Nanobody variants against Coxiella burnetii CbuK_0265

A tyrosine at the very end of the target chain marked one edge of the site on UPF0102 protein CbuK_0265, from Coxiella burnetii. The site spanned the acidic tail carrying that tyrosine, a helix with both charged and hydrophobic side chains, and the loop after that helix.

Target sequence: MFSLTQKIGFNAEKTACRYLQKQGLSFITKNFRYKQGEIDLIMSDQSILVFIEVRYRRFSDFIHPVATVTPLKQRRLIKTELHYLQKHRLLDKISCRFDIVGITADRQITWIKNAIEVEY

Starting nanobody: EVQLVESGGGLVQPGGSLRLSCAASGFTFDMAAMSWVRQAPGKGLEWVATIYGDTDITDYVDSVKGRFTISRDNAKKSLYLQMNSLRAEDTAVYYCAKGRRYTRPREIAYRGQGTLVTVSS

Co-folded model of the target and the binder:
């Protein structure tokens, strides 16, 4: 039933956003898309722009949310990030990072800062 | 490790054209943001143009807009600068450059030895 799957996916992004707000981040936007890429959350950590991929995992699976983001997905996320920065005229002007937030069915949250730094 | 080798410089008359090349190695070229910077005699470094990652996003210093075109060939790991309508003030050593972060390539961390472009009658 797709509605249950949608509720779980929707709740994961909301759960991640609320968690990060409690950690001091401010919400900017969600579900930014460019072509085949989408960034789940965009938030600020003081002067740092934070791009966030939210990953929902079944309980007892792997504890490394980064492993669930394939190299192809990482490239798409980076392209989408660059287009966001271009659209808002922020290229070469702002510090940013790309984080991954993993959430398990038992509500454990794993927050990996700077999760996408492949060869850069 | 990171190696950048520029070529294609030379003497050209005003109004002429020249194409610079940069061979790159030692990093994931197609994900990198790459820049051309130049240094005129007795001057500091000036940013010229940037191409961002595996995208069509480019940017140029105002003085070269419409005359210079930055491009890349990811299969050949090569960066190019097509320079048209050259002027005397374009005379400089041109460097292929790479920043430490793909979102801020103008914070130069690596550059080659440069290739000299002289625009003179």
């Amino acid at each position: 039933m797709f509605s249950l799957t949608q509720k779980i996916g929707f709740n994961a992004e909301k759960t991640a956003c609320r968690y990060l707000q409690k950690q001091g981040l401010s919400f900017i936007t969600k579900n930014f898309r460019y072509k085949q890429g989408e960034i789940d959350l965009i938030m600020s950590d003081q002067s740092i722009l934070v791009f966030i991929e939210v990953r929902y995992r079944r309980f007892s699976d792997f504890i490394h949310p980064v492993a669930t983001v394939t190299p192809l997905k990482q490239r798409r996320l980076i392209k989408t990030e660059l287009h966001y920065l271009q659209k808002h005229r922020l290229l070469d002007k702002i510090s940013c990072r790309f984080d991954i937030v993993g959430i398990t069915a038992d509500r454990q949250i794993t927050w990996i800062k700077n999760a996408i730094e492949v060869e850069y | 490790e990171v190696q950048l080798v520029e070529s294609g410089g030379g003497l050209v008359q005003p109004g002429g054209s020249l194409r610079l090349s940069c061979a790159a190695s030692g990093f994931t070229f197609d994900m990198a943001a790459m820049s051309w910077v130049r240094q005129a005699p007795g001057k500091g470094l000036e940013w010229v143009a940037t191409i961002y990652g595996d995208t069509d996003i480019t940017d140029y210093v105002d003085s070269v807009k419409g005359r210079f075109t930055i491009s890349r060939d990811n299969a050949k790991k090569s960066l190019y600068l097509q320079m048209n309508s050259l002027r005397a003030e374009d005379t400089a050593v041109y460097y292929c450059a790479k920043g430490r972060r793909y979102t801020r390539p103008r914070e130069i961390a690596y550059r080659g030895q440069g290739t000299l472009v002289t625009v003179s009658s």

Every structure and outcome described here came from a computed model of the complex, and none was measured experimentally. Numbering is sequential along each chain, with no antibody scheme applied, and residues belong to the nanobody unless assigned to the target. Each round was compared with the parent sequence, meaning the best design up to that point.

Round 1 introduced p.Thr28Asp/p.Met31Asp in CDR1, and predicted affinity fell sharply. Thr28 had hydrogen-bonded to target Glu119, and Met31 had rested against target Arg75 and Ile78. The variant could not be placed reliably, perhaps because it lost hydrophobic contact and brought negative charge toward the acidic tail.

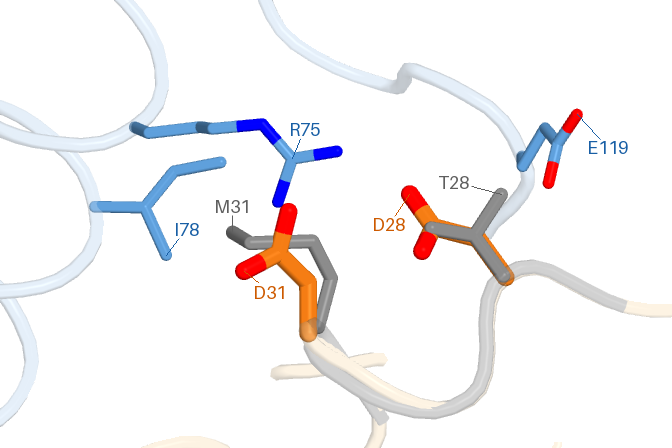
The p.Thr28Asp/p.Met31Asp variant laid onto the parent pose, with old side chains gray, new ones orange and target Arg75, Ile78 and Glu119 blue. Here and below, any dashes link polar atoms that lie close in one sampled model; the description keeps to bonds found in a majority of the models.

In round 2, p.Tyr102Arg/p.Arg104Ser in CDR3 left predicted binding about the same. Tyr102 had lain against target Ile78, Glu81 and Leu82, with a hydrogen bond to the glutamate. Arginine made a salt bridge there instead but packed only against target Ile78. Position 104 was marginal with either side chain, and the starting design remained the parent sequence.

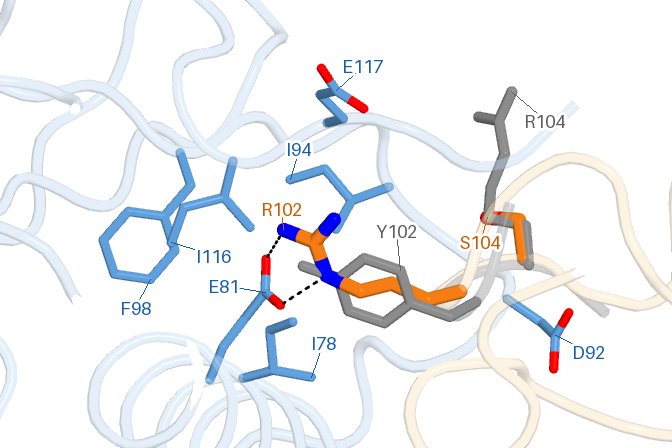
Mutations p.Tyr102Arg/p.Arg104Ser near target Ile78, Glu81, Asp92 and Ile94.

Round 3 tried p.Lys98Met/p.Tyr102Arg, which was predicted to bind better and became the parent sequence. Met98, like the lysine, lay against target Tyr120, but offered the ring an uncharged neighbour. Arg102 again met target Ile78 and Glu81, and now also hydrogen-bonded to the backbone of target Ile116. The contrast with round 2 suggested that methionine helped, although the serine in that round might have masked a benefit from Arg102.

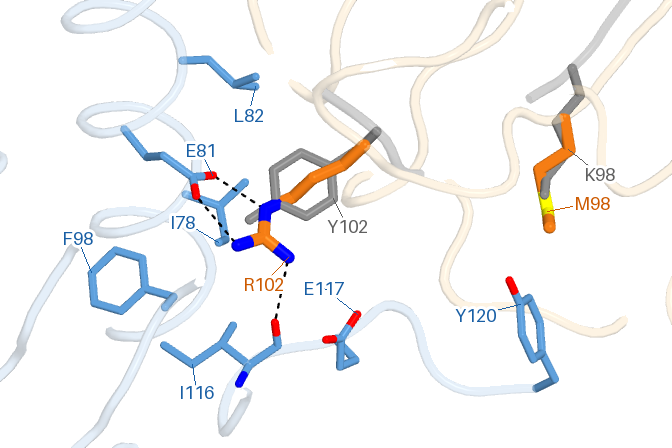
Mutations p.Lys98Met/p.Tyr102Arg with target Ile78, Glu81, Ile116 and Tyr120.

Round 4, p.Tyr52Ala/p.Ile57Leu in CDR2, gave a far poorer predicted binder. Tyr52 had covered target Leu82 and Leu91, whereas alanine met only target Gln86. Leu57 kept the isoleucine's contacts with target His83 and Gln86 but exchanged target Leu82 for Lys87. Uncovering the two hydrophobic leucines was a plausible cause.

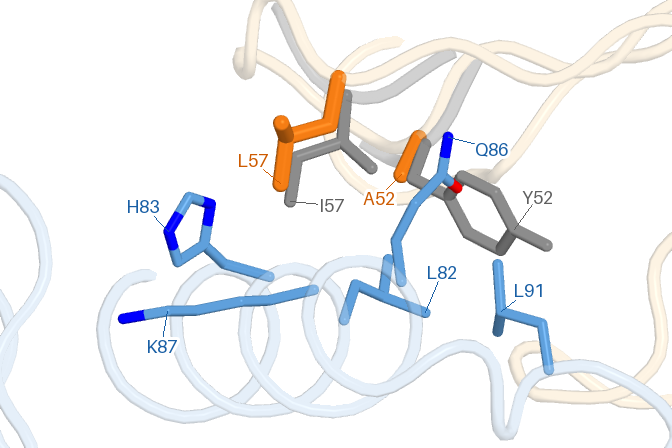
Mutations p.Tyr52Ala/p.Ile57Leu, with the parent laid onto the new pose, near target Leu82, Gln86, Lys87 and Leu91.

For p.Thr28Ala/p.Ile57Phe in round 5, the predicted effect was strongly negative. Thr28 had hydrogen-bonded to the backbone of target Glu119, while alanine, lacking a hydroxyl, made no lasting contact. Phe57 kept target His83 but left target Leu82 and Gln86 for Tyr34. Tyr52 also came off target Leu82, suggesting that the larger ring displaced CDR2.

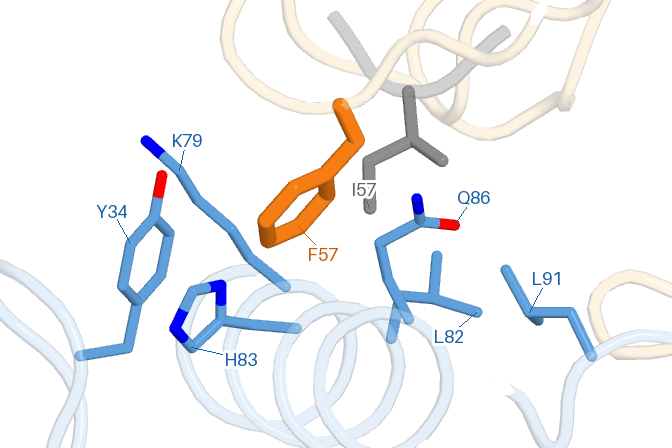
Mutation p.Ile57Phe beside target Tyr34, Leu82, His83 and Gln86.

Round 6 combined p.Asp54Gln/p.Thr103Tyr, and predicted affinity was essentially unchanged. Gln54 gave up the aspartate's salt bridge to target Lys79 and hydrogen-bonded to the backbone of target Arg75. Tyr103 kept the threonine's contact with target Leu85 and its backbone bond to target Asp92, while extending over target Ile94, Ser95 and Cys96. Gains and losses may have cancelled, and neither mutation was kept.

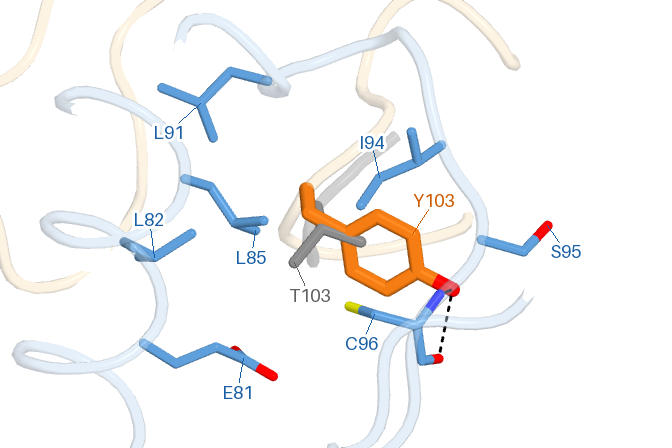
Mutation p.Thr103Tyr with target Leu85, Ile94, Ser95 and Cys96.

With p.Ala32Phe/p.Arg104His in round 7, the nanobody was predicted to bind far worse. Ala32 had only grazed target Val118, while Arg104 in this parent leaned on target Asp92 and hydrogen-bonded to target Ser95. No dependable pose emerged, so crowding by phenylalanine and the shorter reach of histidine were only possible explanations.

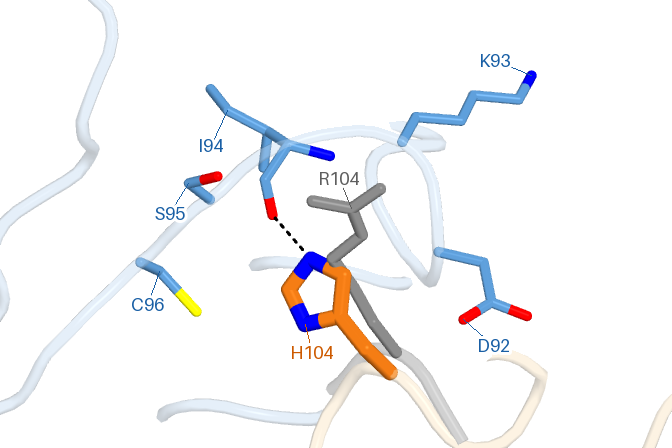
Mutation p.Arg104His near target Asp92, Ile94 and Ser95.

Round 8 made p.Arg102Gly/p.Arg104Tyr, and predicted affinity fell steeply. Glycine removed the side chain that had paired with target Glu81, and tyrosine replaced a positive charge beside target Asp92. The complex could not be modelled with confidence, but losing both charges plausibly suited this acidic surface poorly.

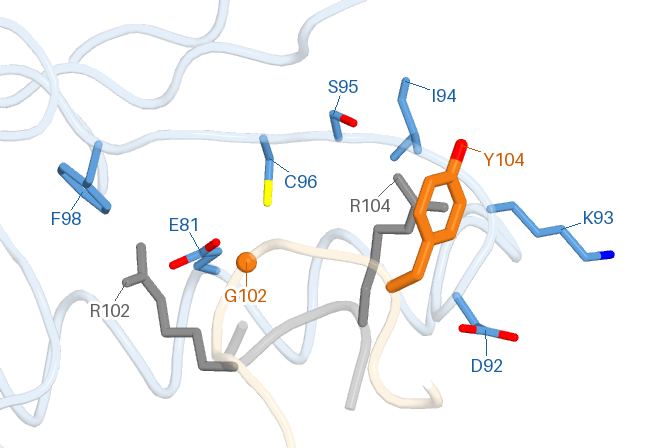
Mutations p.Arg102Gly/p.Arg104Tyr with target Glu81, Asp92 and Ser95.

In round 9, p.Met31Phe/p.Arg106Tyr produced a much poorer predicted binder. Flexible Met31 had lain along target Arg75, and Arg106 had formed a salt bridge with target Asp92 that tyrosine could not reproduce. Without a trustworthy pose, neither ring could be singled out.

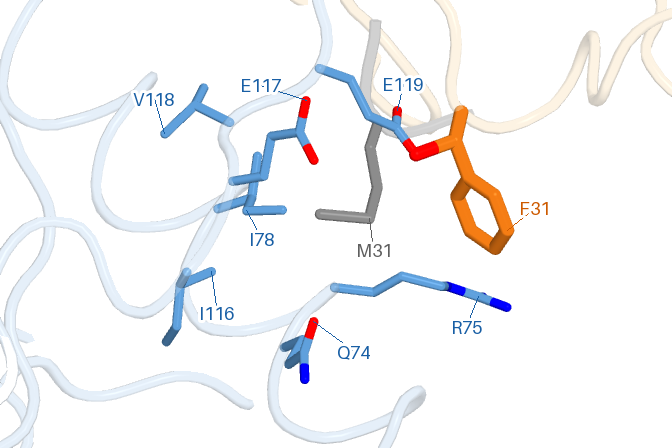
Mutation p.Met31Phe among target Gln74, Arg75, Ile78 and Val118.

The predicted effect of p.Gly53Val/p.Met98Leu in round 10 was roughly neutral, so the parent sequence stayed. Glycine had scarcely reached target Leu82, whereas valine packed against target Ile78, and Leu98 preserved the contact with target Tyr120. The salt bridge from Asp54 to target Lys79 disappeared, possibly offsetting the added packing.

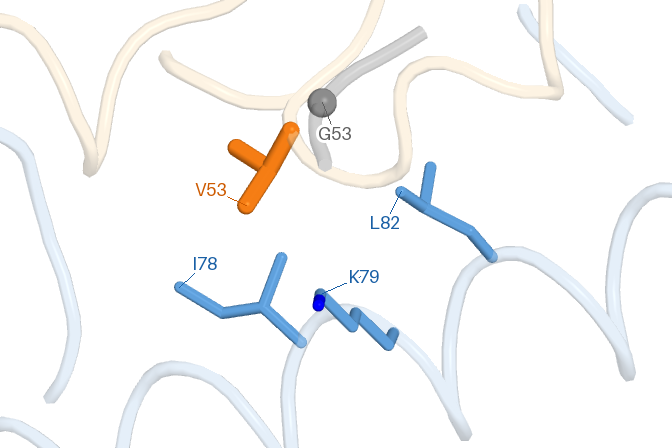
Mutation p.Gly53Val beside target Ile78, Lys79 and Leu82.

Round 11 tried p.Asp30Glu/p.Tyr52Phe, which was predicted to bind worse. Glu30 retained the salt bridge to target Arg75, and Phe52 covered target Leu82 and Leu91 as tyrosine had. The contacts did not explain the decline.

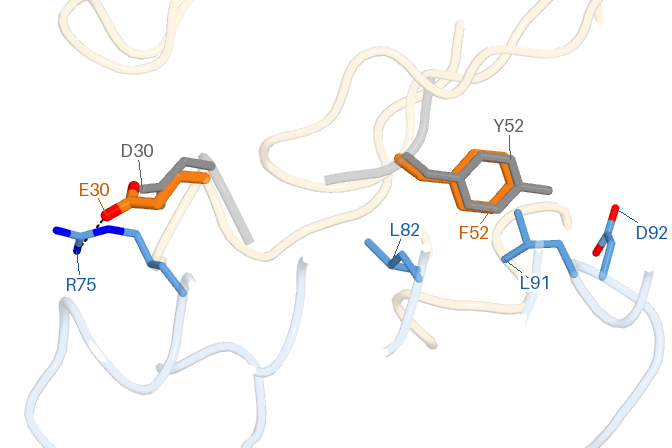
Mutations p.Asp30Glu/p.Tyr52Phe with target Arg75, Leu82, Leu91 and Asp92.

Round 12 combined p.Asp30Glu/p.Asp54Tyr, and predicted affinity rose, making this the parent sequence. Position 30 lost its salt bridge to target Arg75 and had no stable partner. Position 54 lost its own to target Lys79, but the new ring lay against target Arg75 and Ile78. Met31 and Ala32 also gained contacts on the target's tail. Packing may have been worth more than the two ion pairs, though neither mutation was tested alone.

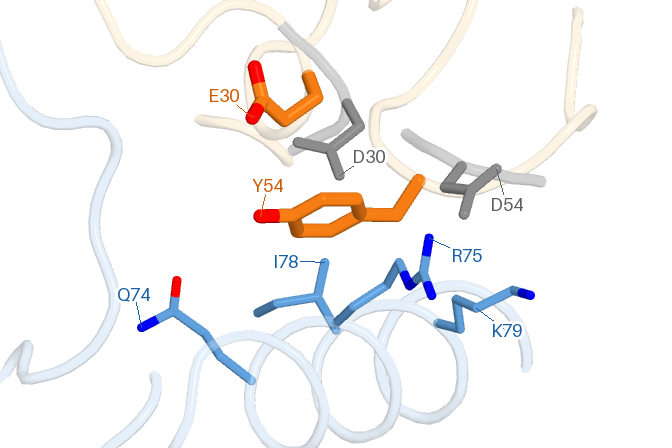
Mutations p.Asp30Glu/p.Asp54Tyr with target Gln74, Arg75, Ile78 and Lys79.

For p.Tyr54Leu/p.Met98Lys in round 13, the predicted effect was negative. Leu54 still touched target Arg75 and Ile78 and added target Lys79. Met98 had by now spanned target Val118 and Tyr120, but lysine reached only the tyrosine, and Val2 and Phe27 lost contacts with the tail. A charge may have disturbed this hydrophobic cluster, although the missing ring at 54 could also have mattered.

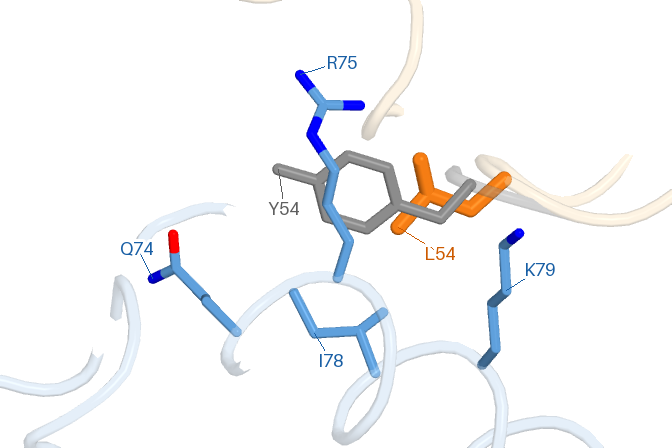
Mutation p.Tyr54Leu near target Gln74, Arg75, Ile78 and Lys79.

Round 14, p.Arg104Thr/p.Pro105Asn, yielded a far poorer predicted binder. Arg104 had contacted target Asp92, Ile94 and Ser95, and Pro105 had sat against the same aspartate. The variant found no convincing placement, perhaps because CDR3 lost both the arginine's reach and the proline's rigidity.

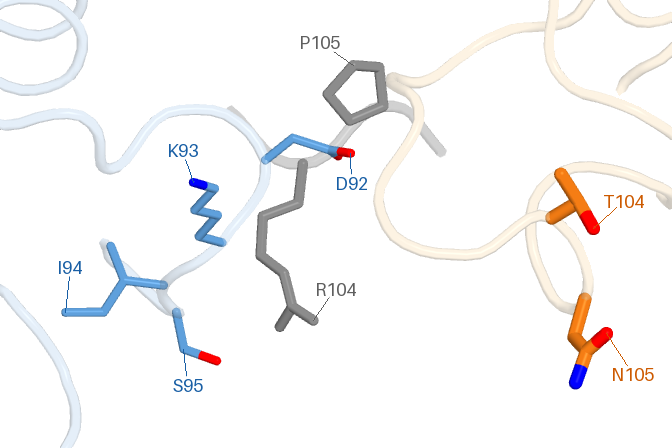
The p.Arg104Thr/p.Pro105Asn variant laid onto the parent pose, beside target Asp92, Ile94 and Ser95.

In round 15, p.Tyr54Leu/p.Arg104Val was predicted to bind worse. Leu54 made the same contacts as in round 13, while the short valine lost target Ile94 and Ser95 and only brushed target Asp92. The nanobody shifted, and Val2, Phe27 and Thr28 lost contacts with the target's tail. Either mutation could have contributed.

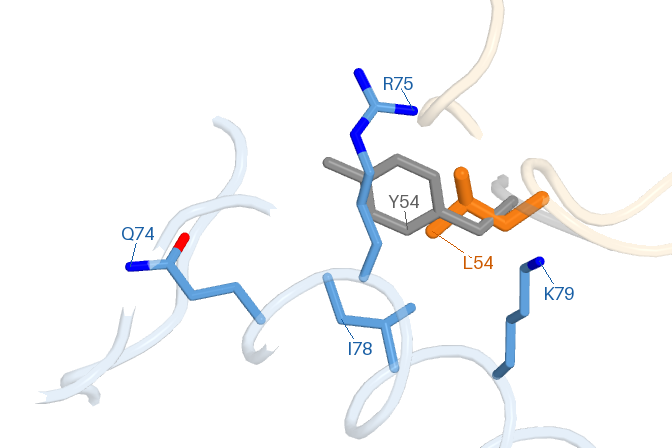
Mutation p.Tyr54Leu with target Arg75, Ile78 and Lys79.

Round 16 introduced p.Pro105Arg/p.Arg106Lys, and predicted affinity fell a long way. Both original residues had touched target Asp92, with Arg106 adding a salt bridge and a backbone hydrogen bond. No reliable pose was found despite the extra positive charge, suggesting that this aspartate required a particular loop shape as well.

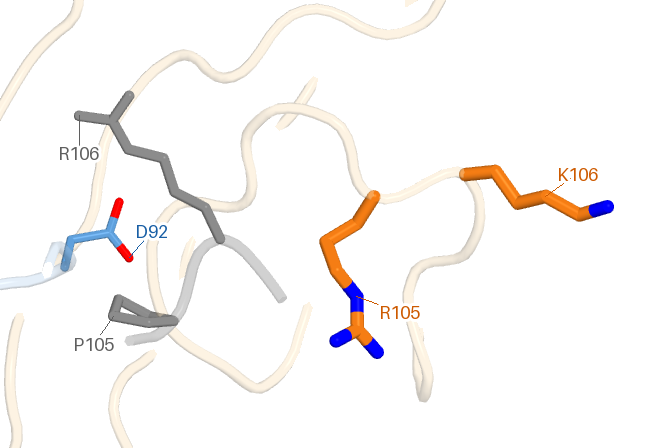
The p.Pro105Arg/p.Arg106Lys variant laid onto the parent pose, beside target Asp92.

Round 17 paired p.Gly53Phe/p.Arg102His, with a strongly negative predicted effect. Phe53 reached target Ile78 and Leu82, where glycine had offered almost nothing. His102 packed against both as well and hydrogen-bonded to target Glu81, but the arginine's salt bridges to target Glu81 and Glu117 and its bond to the target Ile116 backbone were gone. Other tail contacts also slipped, and the extra packing apparently could not compensate.

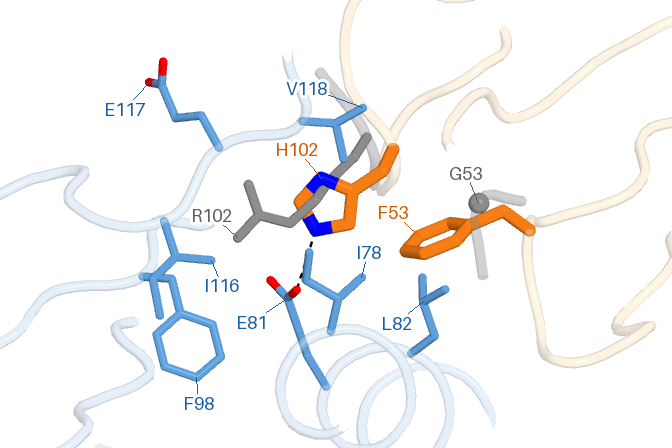
Mutations p.Gly53Phe/p.Arg102His among target Ile78, Glu81, Leu82 and Glu117.

The best design overall came from round 12 and carried p.Asp30Glu/p.Asp54Tyr/p.Lys98Met/p.Tyr102Arg. It was predicted to bind far better than the starting nanobody, with moderate confidence in the modelled interface.

Final nanobody: EVQLVESGGGLVQPGGSLRLSCAASGFTFEMAAMSWVRQAPGKGLEWVATIYGYTDITDYVDSVKGRFTISRDNAKKSLYLQMNSLRAEDTAVYYCAMGRRRTRPREIAYRGQGTLVTVSS

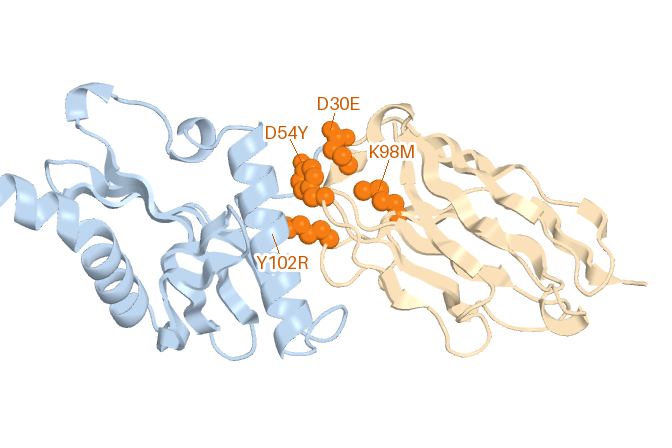
The whole final complex, with the target pale blue, the nanobody pale orange and side chains that differ from the start as orange spheres.

The predictions favored a binder that held the target's helix, loop and tail together, though paired mutations left each residue's share uncertain. On the helix, they favored tyrosine at 54 against target Arg75 and Ile78, with Tyr52 and Ile57 covering target Leu82. A long, positive side chain at 102 linked helix and tail through target Glu81 and Glu117. The tail suited an uncharged, hydrophobic residue at 98, methionine or perhaps leucine, joined by Val2 and Phe27 around target Tyr120, with Thr28 bonded to the backbone of target Glu119. Around target Asp92, the preferred arrangement was Arg104, Pro105 and Arg106, while position 103 kept its backbone bond as either threonine or tyrosine.

The predictions disfavored variants that put acids at 28 and 31, placed rings at 31 or 32, uncovered target Leu82, replaced Arg102 with glycine or histidine, or altered Pro105 or Arg106. Salt bridges to target Arg75 and Lys79 appeared dispensable, since the best predicted binder had neither.